Substitutions in a helical minibinder against HPr

The starting design was a 68-residue minibinder that laid two helices against the phosphocarrier protein HPr from a Planctomycetaceae bacterium. All structures and binding outcomes here were predicted, and none were measured.

Target: MTAATQELPQGPGPLTARRRVVFTRASGLHLRPADQLVRRAAAFQADIWLEGPGGRASGKSLLDLMVLAAACGTMLEIEARGPDAEEAVAALAALIGTGFEASEEGGHYAR

Starting design: SPEEELAIAIAEQKGYIERIIGALQEFYRVIKKTPSRGKKRFLINLYNYMERTLKKEIAFYKRLKAMQ

Computed backbone of the complex, before any changes:
């Protein structure tokens, strides 16, 4: 087969990516950060999960993430499975690493 | 432009509110189906937190709308 078929999945199943991340209390997974994470995850085709002491949550479900956040997890693992799994993990890890501050530009308006 | 930035902020806030409402509706169903009293109490507390937050976010949305 030719190199032109680079779209083929690596190996026999969907691509899987994992990344350990650490939340601080300042960047904890409360409602607005959880919503930001869901919105970012929705941009990817992959299935995305976060796992920690409170259990396992879909990265695309605000409800699941809020239940996980209530466990006050400090170390979580992002797992993604699908054609853009590595990109998804990298994007979510970057969002968590910035402490969700990038979205605060729209917050110039007083709350 | 300032007008475009405000329009984006309004749209983003509206979407956020709608997602919270959807999550609360799902939460209500999950709470009703939860047999464990301890887990049910935990979920009710979380629901109440999200509902209080929703009220604040709606108030903010109204202020954004008033700015045009």
């Amino acid at each position: 087969m030719t190199a032109a078929t680079q779209e083929l999945p690596q190996g026999p199943g969907p691509l899987t990516a994992r990344r350990r991340v650490v939340f601080t209390r300042a960047s904890g997974l409360h409602l607005r950060p959880a919503d930001q994470l869901v919105r970012r995850a929705a941009a990817f085709q992959a299935d995305i999960w976060l796992e920690g002491p409170g259990g396992r949550a879909s990265g695309k479900s605000l409800l699941d993430l809020m239940v996980l956040a209530a466990a006050c997890g400090t170390m979580l693992e992002i797992e993604a499975r699908g054609p853009d799994a590595e990109e998804a993990v990298a994007a979510l890890a970057a969002l968590i690493g910035t402490g969700f501050e990038a979205s605060e530009e729209g917050g110039h308006y007083a709350r | 432009s300032p007008e475009e930035e405000l329009a984006i902020a309004i749209a983003e806030q509206k979407g956020y509110i709608e997602r919270i409402i959807g999550a609360l509706q799902e939460f209500y169903r999950v709470i009703k189906k939860t047999p464990s009293r301890g887990k049910k109490r935990f979920l009710i507390n979380l629901y109440n937190y999200m509902e209080r937050t929703l009220k604040k976010e709606i108030a903010f949305y109204k202020r954004l709308k008033a700015m045009q």

The binder's Y16, I20, Y49, M50 and T53 gathered around target L31, while F27 and L46 covered the hydrophobic patch of L63, M66 and V67. Binder R19 paired with target D35, and binder E57 with R32 and R111. Each candidate was made from the incumbent, the best design so far, and compared with it.

1. Q13M+L64G. Q13 hydrogen-bonded to target R32, and L64 lay against target Y109. After these substitutions, the binder was predicted to bind more loosely. No reliable pose emerged. Methionine cannot replace that hydrogen bond well and glycine destabilizes helices, so either could have contributed.

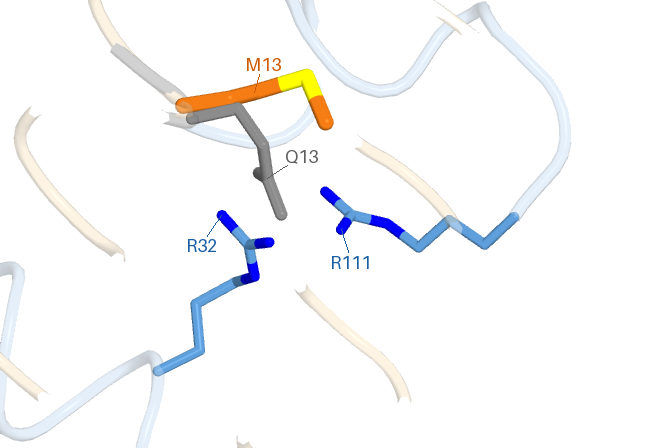
Q13M overlaid on the earlier pose near R32 and R111, with the old side chain gray, the new one orange and target residues blue. The close-ups each come from a single predicted structure, whose polar contacts are dashed; the description keeps to bonds found in a majority of the models.

2. A9M+Y16F. A9 touched target Y109, while Y16 packed against L31, R32 and D35 and hydrogen-bonded to the R32 backbone. Per the model, binding moved upward, and this became the incumbent. F16 kept the packing without the hydrogen bond, and M9 had no consistent partner. The pose shifted, pairing binder E12 with target R39, so the gain may have come from reseating.

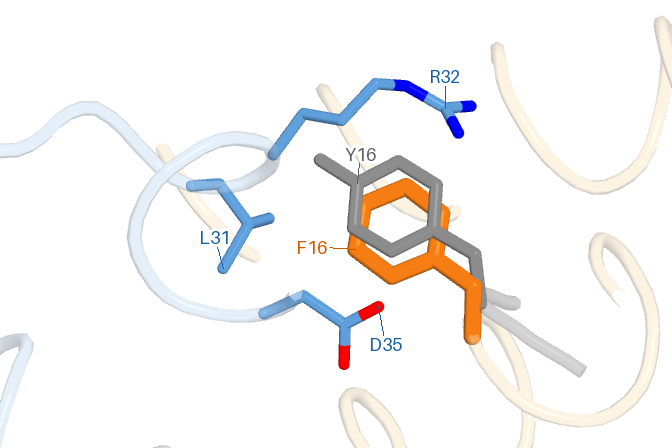
Y16F beside target L31, R32 and D35.

3. F16L+L46Q. F16 sat against target L31, R32 and D35, and L46 against M66 and V67. In the prediction, the pair left the binder far less sticky. No dependable pose was found, plausibly because one hydrophobic contact shrank while another turned polar.

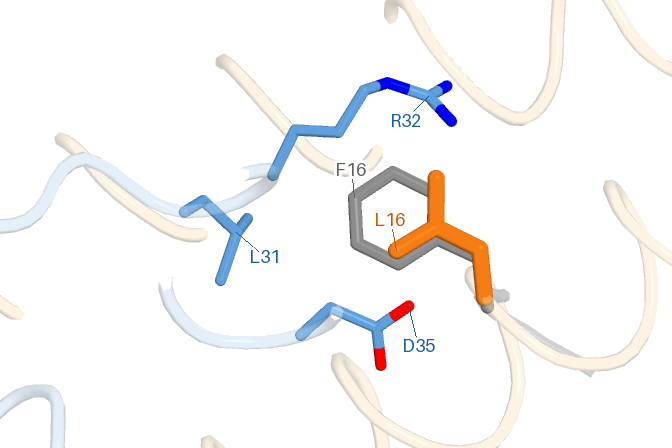
F16L overlaid on the earlier pose near target L31, R32 and D35.

4. F16Y+F60P. F16 covered target L31, R32 and D35, while F60 had no steady contact. Applied to the incumbent, the pair strongly disfavored predicted binding. Y16 kept the same packing, making the helix-breaking proline the likelier culprit.

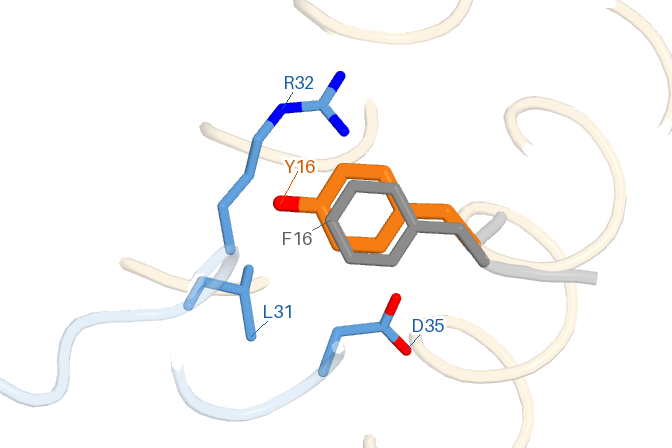
F16Y beside target L31, R32 and D35.

5. V30I+K62E. V30 touched target L63, and binder K62 had no regular partner. Afterward, the binder was expected to bind about as before, so the incumbent stayed. I30 still met L63 and E62 remained unengaged, suggesting that both positions had some latitude.

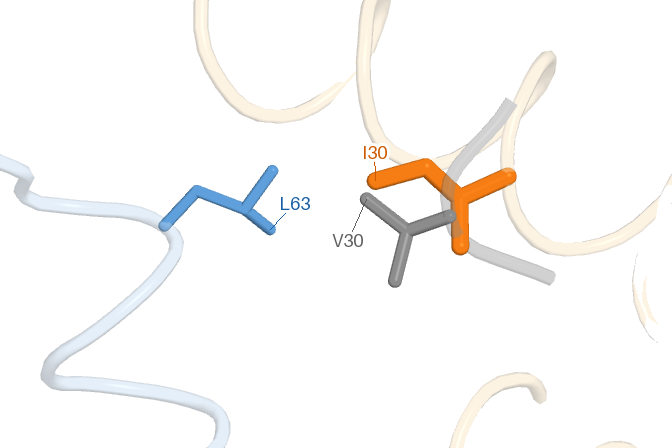
V30I near target L63, with the old binder overlaid on the new pose.

6. Q13M+T53M. Q13 only grazed target R32, and T53 packed against L31. Modelled binding dropped sharply. The pose became uncertain. A long methionine may have crowded L31, although Q13M had also appeared in an earlier loss.

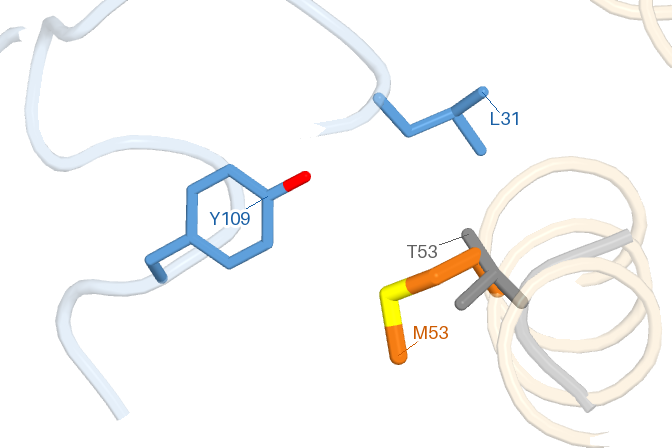
T53M near target L31 and Y109.

7. F16M+F27A. F16 rested on target L31, R32 and D35, and F27 on L63. These substitutions rendered the binder less sticky in the model. It sat differently, with neither new residue steadily engaged. Removing two aromatic rings together probably cost too much packing.

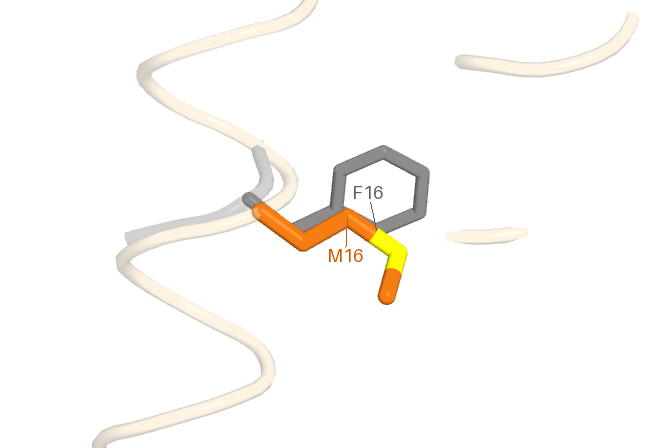
F16M, with the old binder overlaid on the new pose and no target residue close enough to draw.

8. E12Q+Q13D. E12 formed a salt bridge with target R39, and Q13 brushed R32. The pair favored predicted binding and was carried forward. Q12 still packed against R39, while D13 formed a salt bridge with R32. The negative charge may have been more useful there, beside an arginine central to the site.

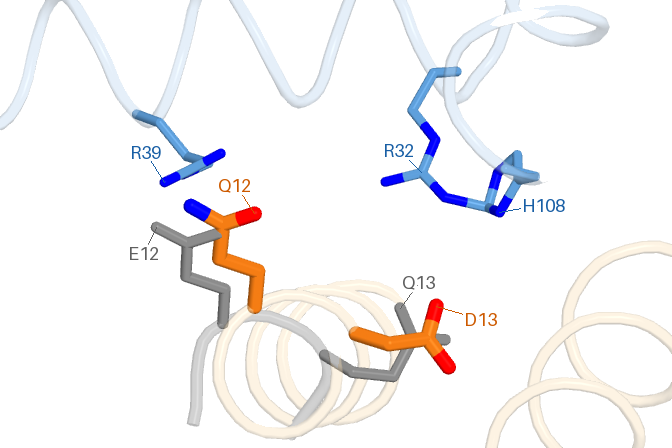
E12Q+Q13D near target R32, R39 and H108.

9. A23V+V30I. A23 packed against target L63, which V30 scarcely reached. After the change, the binder was predicted to bind more loosely. V23 touched both L62 and L63, I30 remained marginal, and binder Y49 lost its packing on target L31. Since V30I had been tolerated earlier, the branched valine may have fitted poorly.

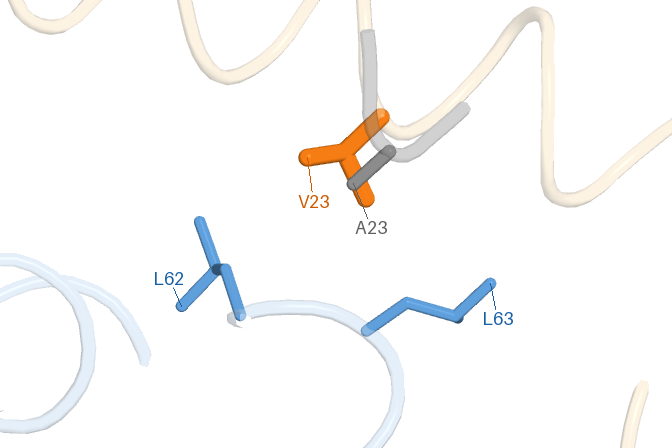
A23V beside target L62 and L63.

10. Q12D+F42Y. Q12 lay against target R39, and F42 skimmed V67 and A69. Per the model, binding rose, giving a new incumbent. D12 formed a salt bridge with R39, and the Y42 hydroxyl could now hydrogen-bond to the target's M66 backbone. Either interaction could have helped secure the interface.

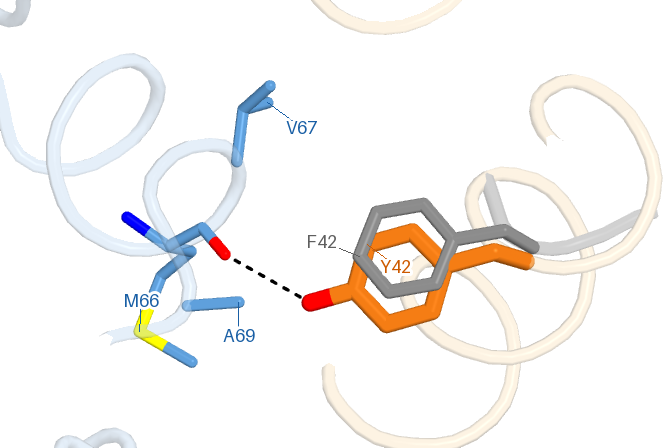
F42Y near target M66, V67 and A69.

11. F27A+V30K. Both original residues packed against target L63. In the prediction, the binder became neither more nor less sticky, and the incumbent stood. A27 and K30 both still touched L63. The lysine's aliphatic stem may have offset the missing ring.

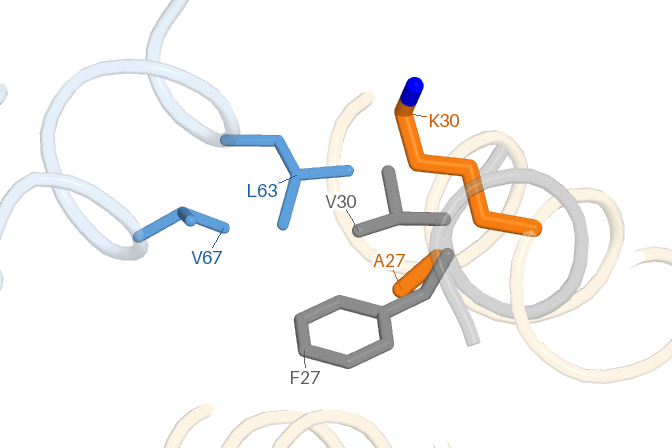
F27A+V30K near target L63 and V67.

12. F27L+F60R. F27 contacted target L63, and F60 contacted R111. Applied to the incumbent, the pair was computed to be binding-neutral and was not kept. L27 preserved the hydrophobic contact. R60 came near the like-charged target R32 without an evident net cost, which the contacts did not explain.

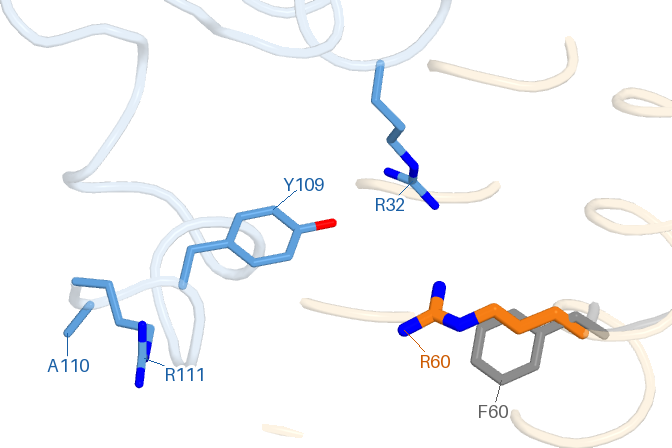
F60R near target R32, Y109 and R111.

13. L46R+F60Y. L46 packed against target M66 and V67, and F60 against R111. After these substitutions, the binder was expected to bind far more loosely. R46 traded its packing for a hydrogen bond to the M66 backbone, and Y60 moved onto Y109. Putting a charge on the hydrophobic patch was the likelier problem.

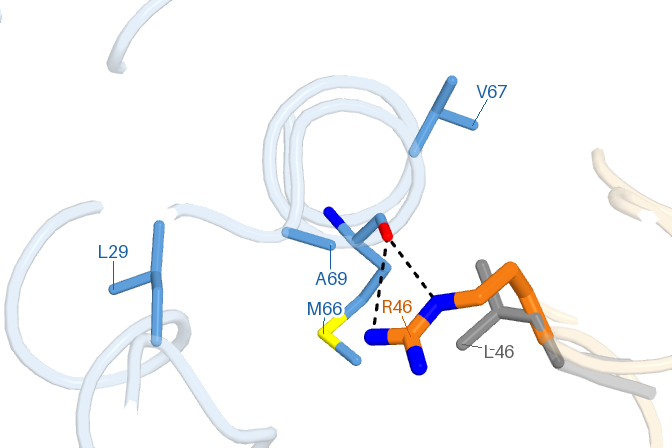
L46R near target M66, V67 and A69.

14. E26M+E57D. E26 leaned on target L63, while E57 formed salt bridges with R32 and R111. Modelled binding fell steeply. No trustworthy pose remained. Aspartate keeps the charge but is one carbon shorter, so it may have failed to reach the arginines, though E26M could also have mattered.

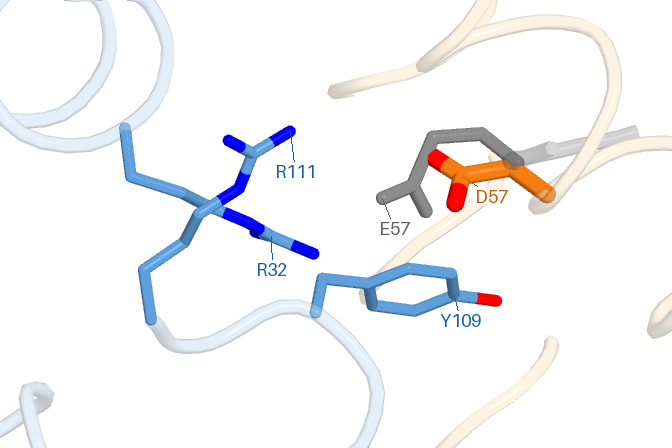
E57D near target R32, Y109 and R111.

15. F16Y+Y42F. F16 packed against target L31, R32 and D35, and Y42 hydrogen-bonded to the M66 backbone. These reversions made the binder less sticky in the model. Y16 regained its bond to the R32 backbone, while F42 only grazed V67. The hydroxyl seemed more useful at 42 than at 16, but the two effects were not separated.

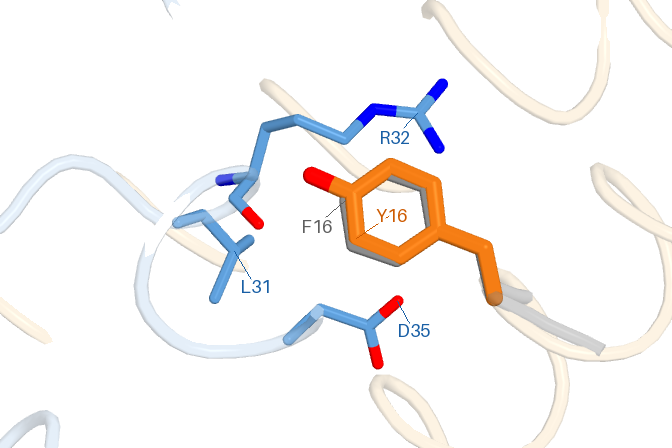
F16Y beside target L31, R32 and D35.

16. M9I+D12L. M9 had no stable contact, and D12 paired with target R39. The combination was neutral for predicted binding, leaving the incumbent in place. I9 reached target Y109, and L12 packed against R39 and Y109, perhaps compensating for the lost salt bridge.

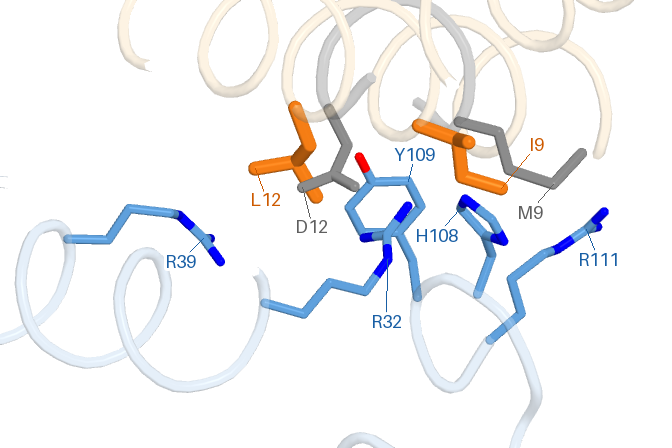
M9I+D12L near target R32, R39 and Y109.

17. R19E+A23G. R19 formed a salt bridge with target D35 and lay against R39 despite their like charges, while A23 touched L63. Afterward, the binder was predicted to bind much more loosely. It took a different pose, with neither new residue holding a contact. Glutamate would be expected to repel D35, and glycine may have loosened the helix.

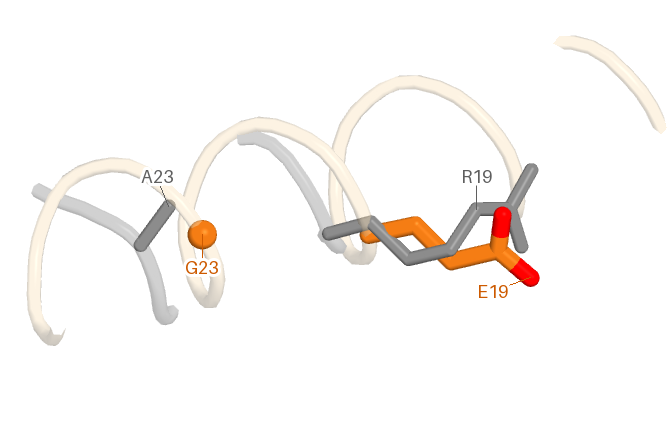
R19E+A23G, with the old binder overlaid on the new pose and no target residue close enough to draw.

18. M9A+D12K. M9 lacked a steady partner, and D12 paired with target R39. Per the model, binding moved neither up nor down, and the incumbent stayed. Neither new residue engaged the target consistently, while binder E57 gained contact with Y109. The R39 salt bridge therefore appeared dispensable.

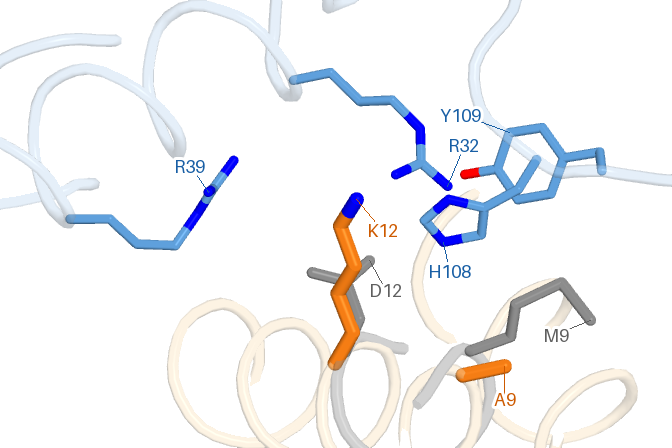
M9A+D12K near target R32, R39 and Y109.

The best design was candidate 10, carrying A9M+E12D+Q13D+Y16F+F42Y relative to the start. Its predicted binding was far better than the starting design's, and its interface was modelled with confidence.

Final design: SPEEELAIMIADDKGFIERIIGALQEFYRVIKKTPSRGKKRYLINLYNYMERTLKKEIAFYKRLKAMQ

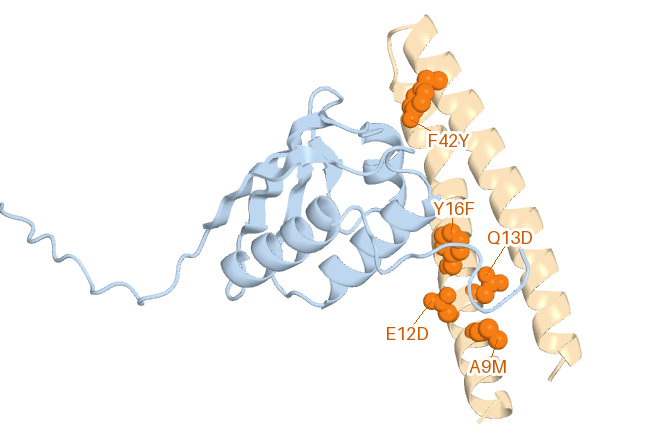
The final complex, with the target pale blue, the binder pale orange and side chains that differ from the start as orange spheres.

Because substitutions came in pairs, the preferences at single positions remain inferences. The predictions favored a hydrophobic center, with binder F16, I20, Y49, M50 and T53 around target L31, and L46 on target M66 and V67. Near target L63 they favored a small alanine at binder position 23, while 27 and 30 accepted several side chains.

Around that center, they favored arginine at 19 for target D35, glutamate at 57 for R32 and R111, and tyrosine at 42 for the M66 backbone. Aspartate at 13 came with a gain, although its salt bridge to R32 was not among the final design's contacts. Positions 9 and 12 were permissive.

The changes to avoid, judging by the predicted losses, were nonaromatic residues at 16, polar or charged ones at 46, added bulk at 23 or 53, methionine at 13, charge reversal at 19, a shorter acid at 57, and glycine or proline within the helices.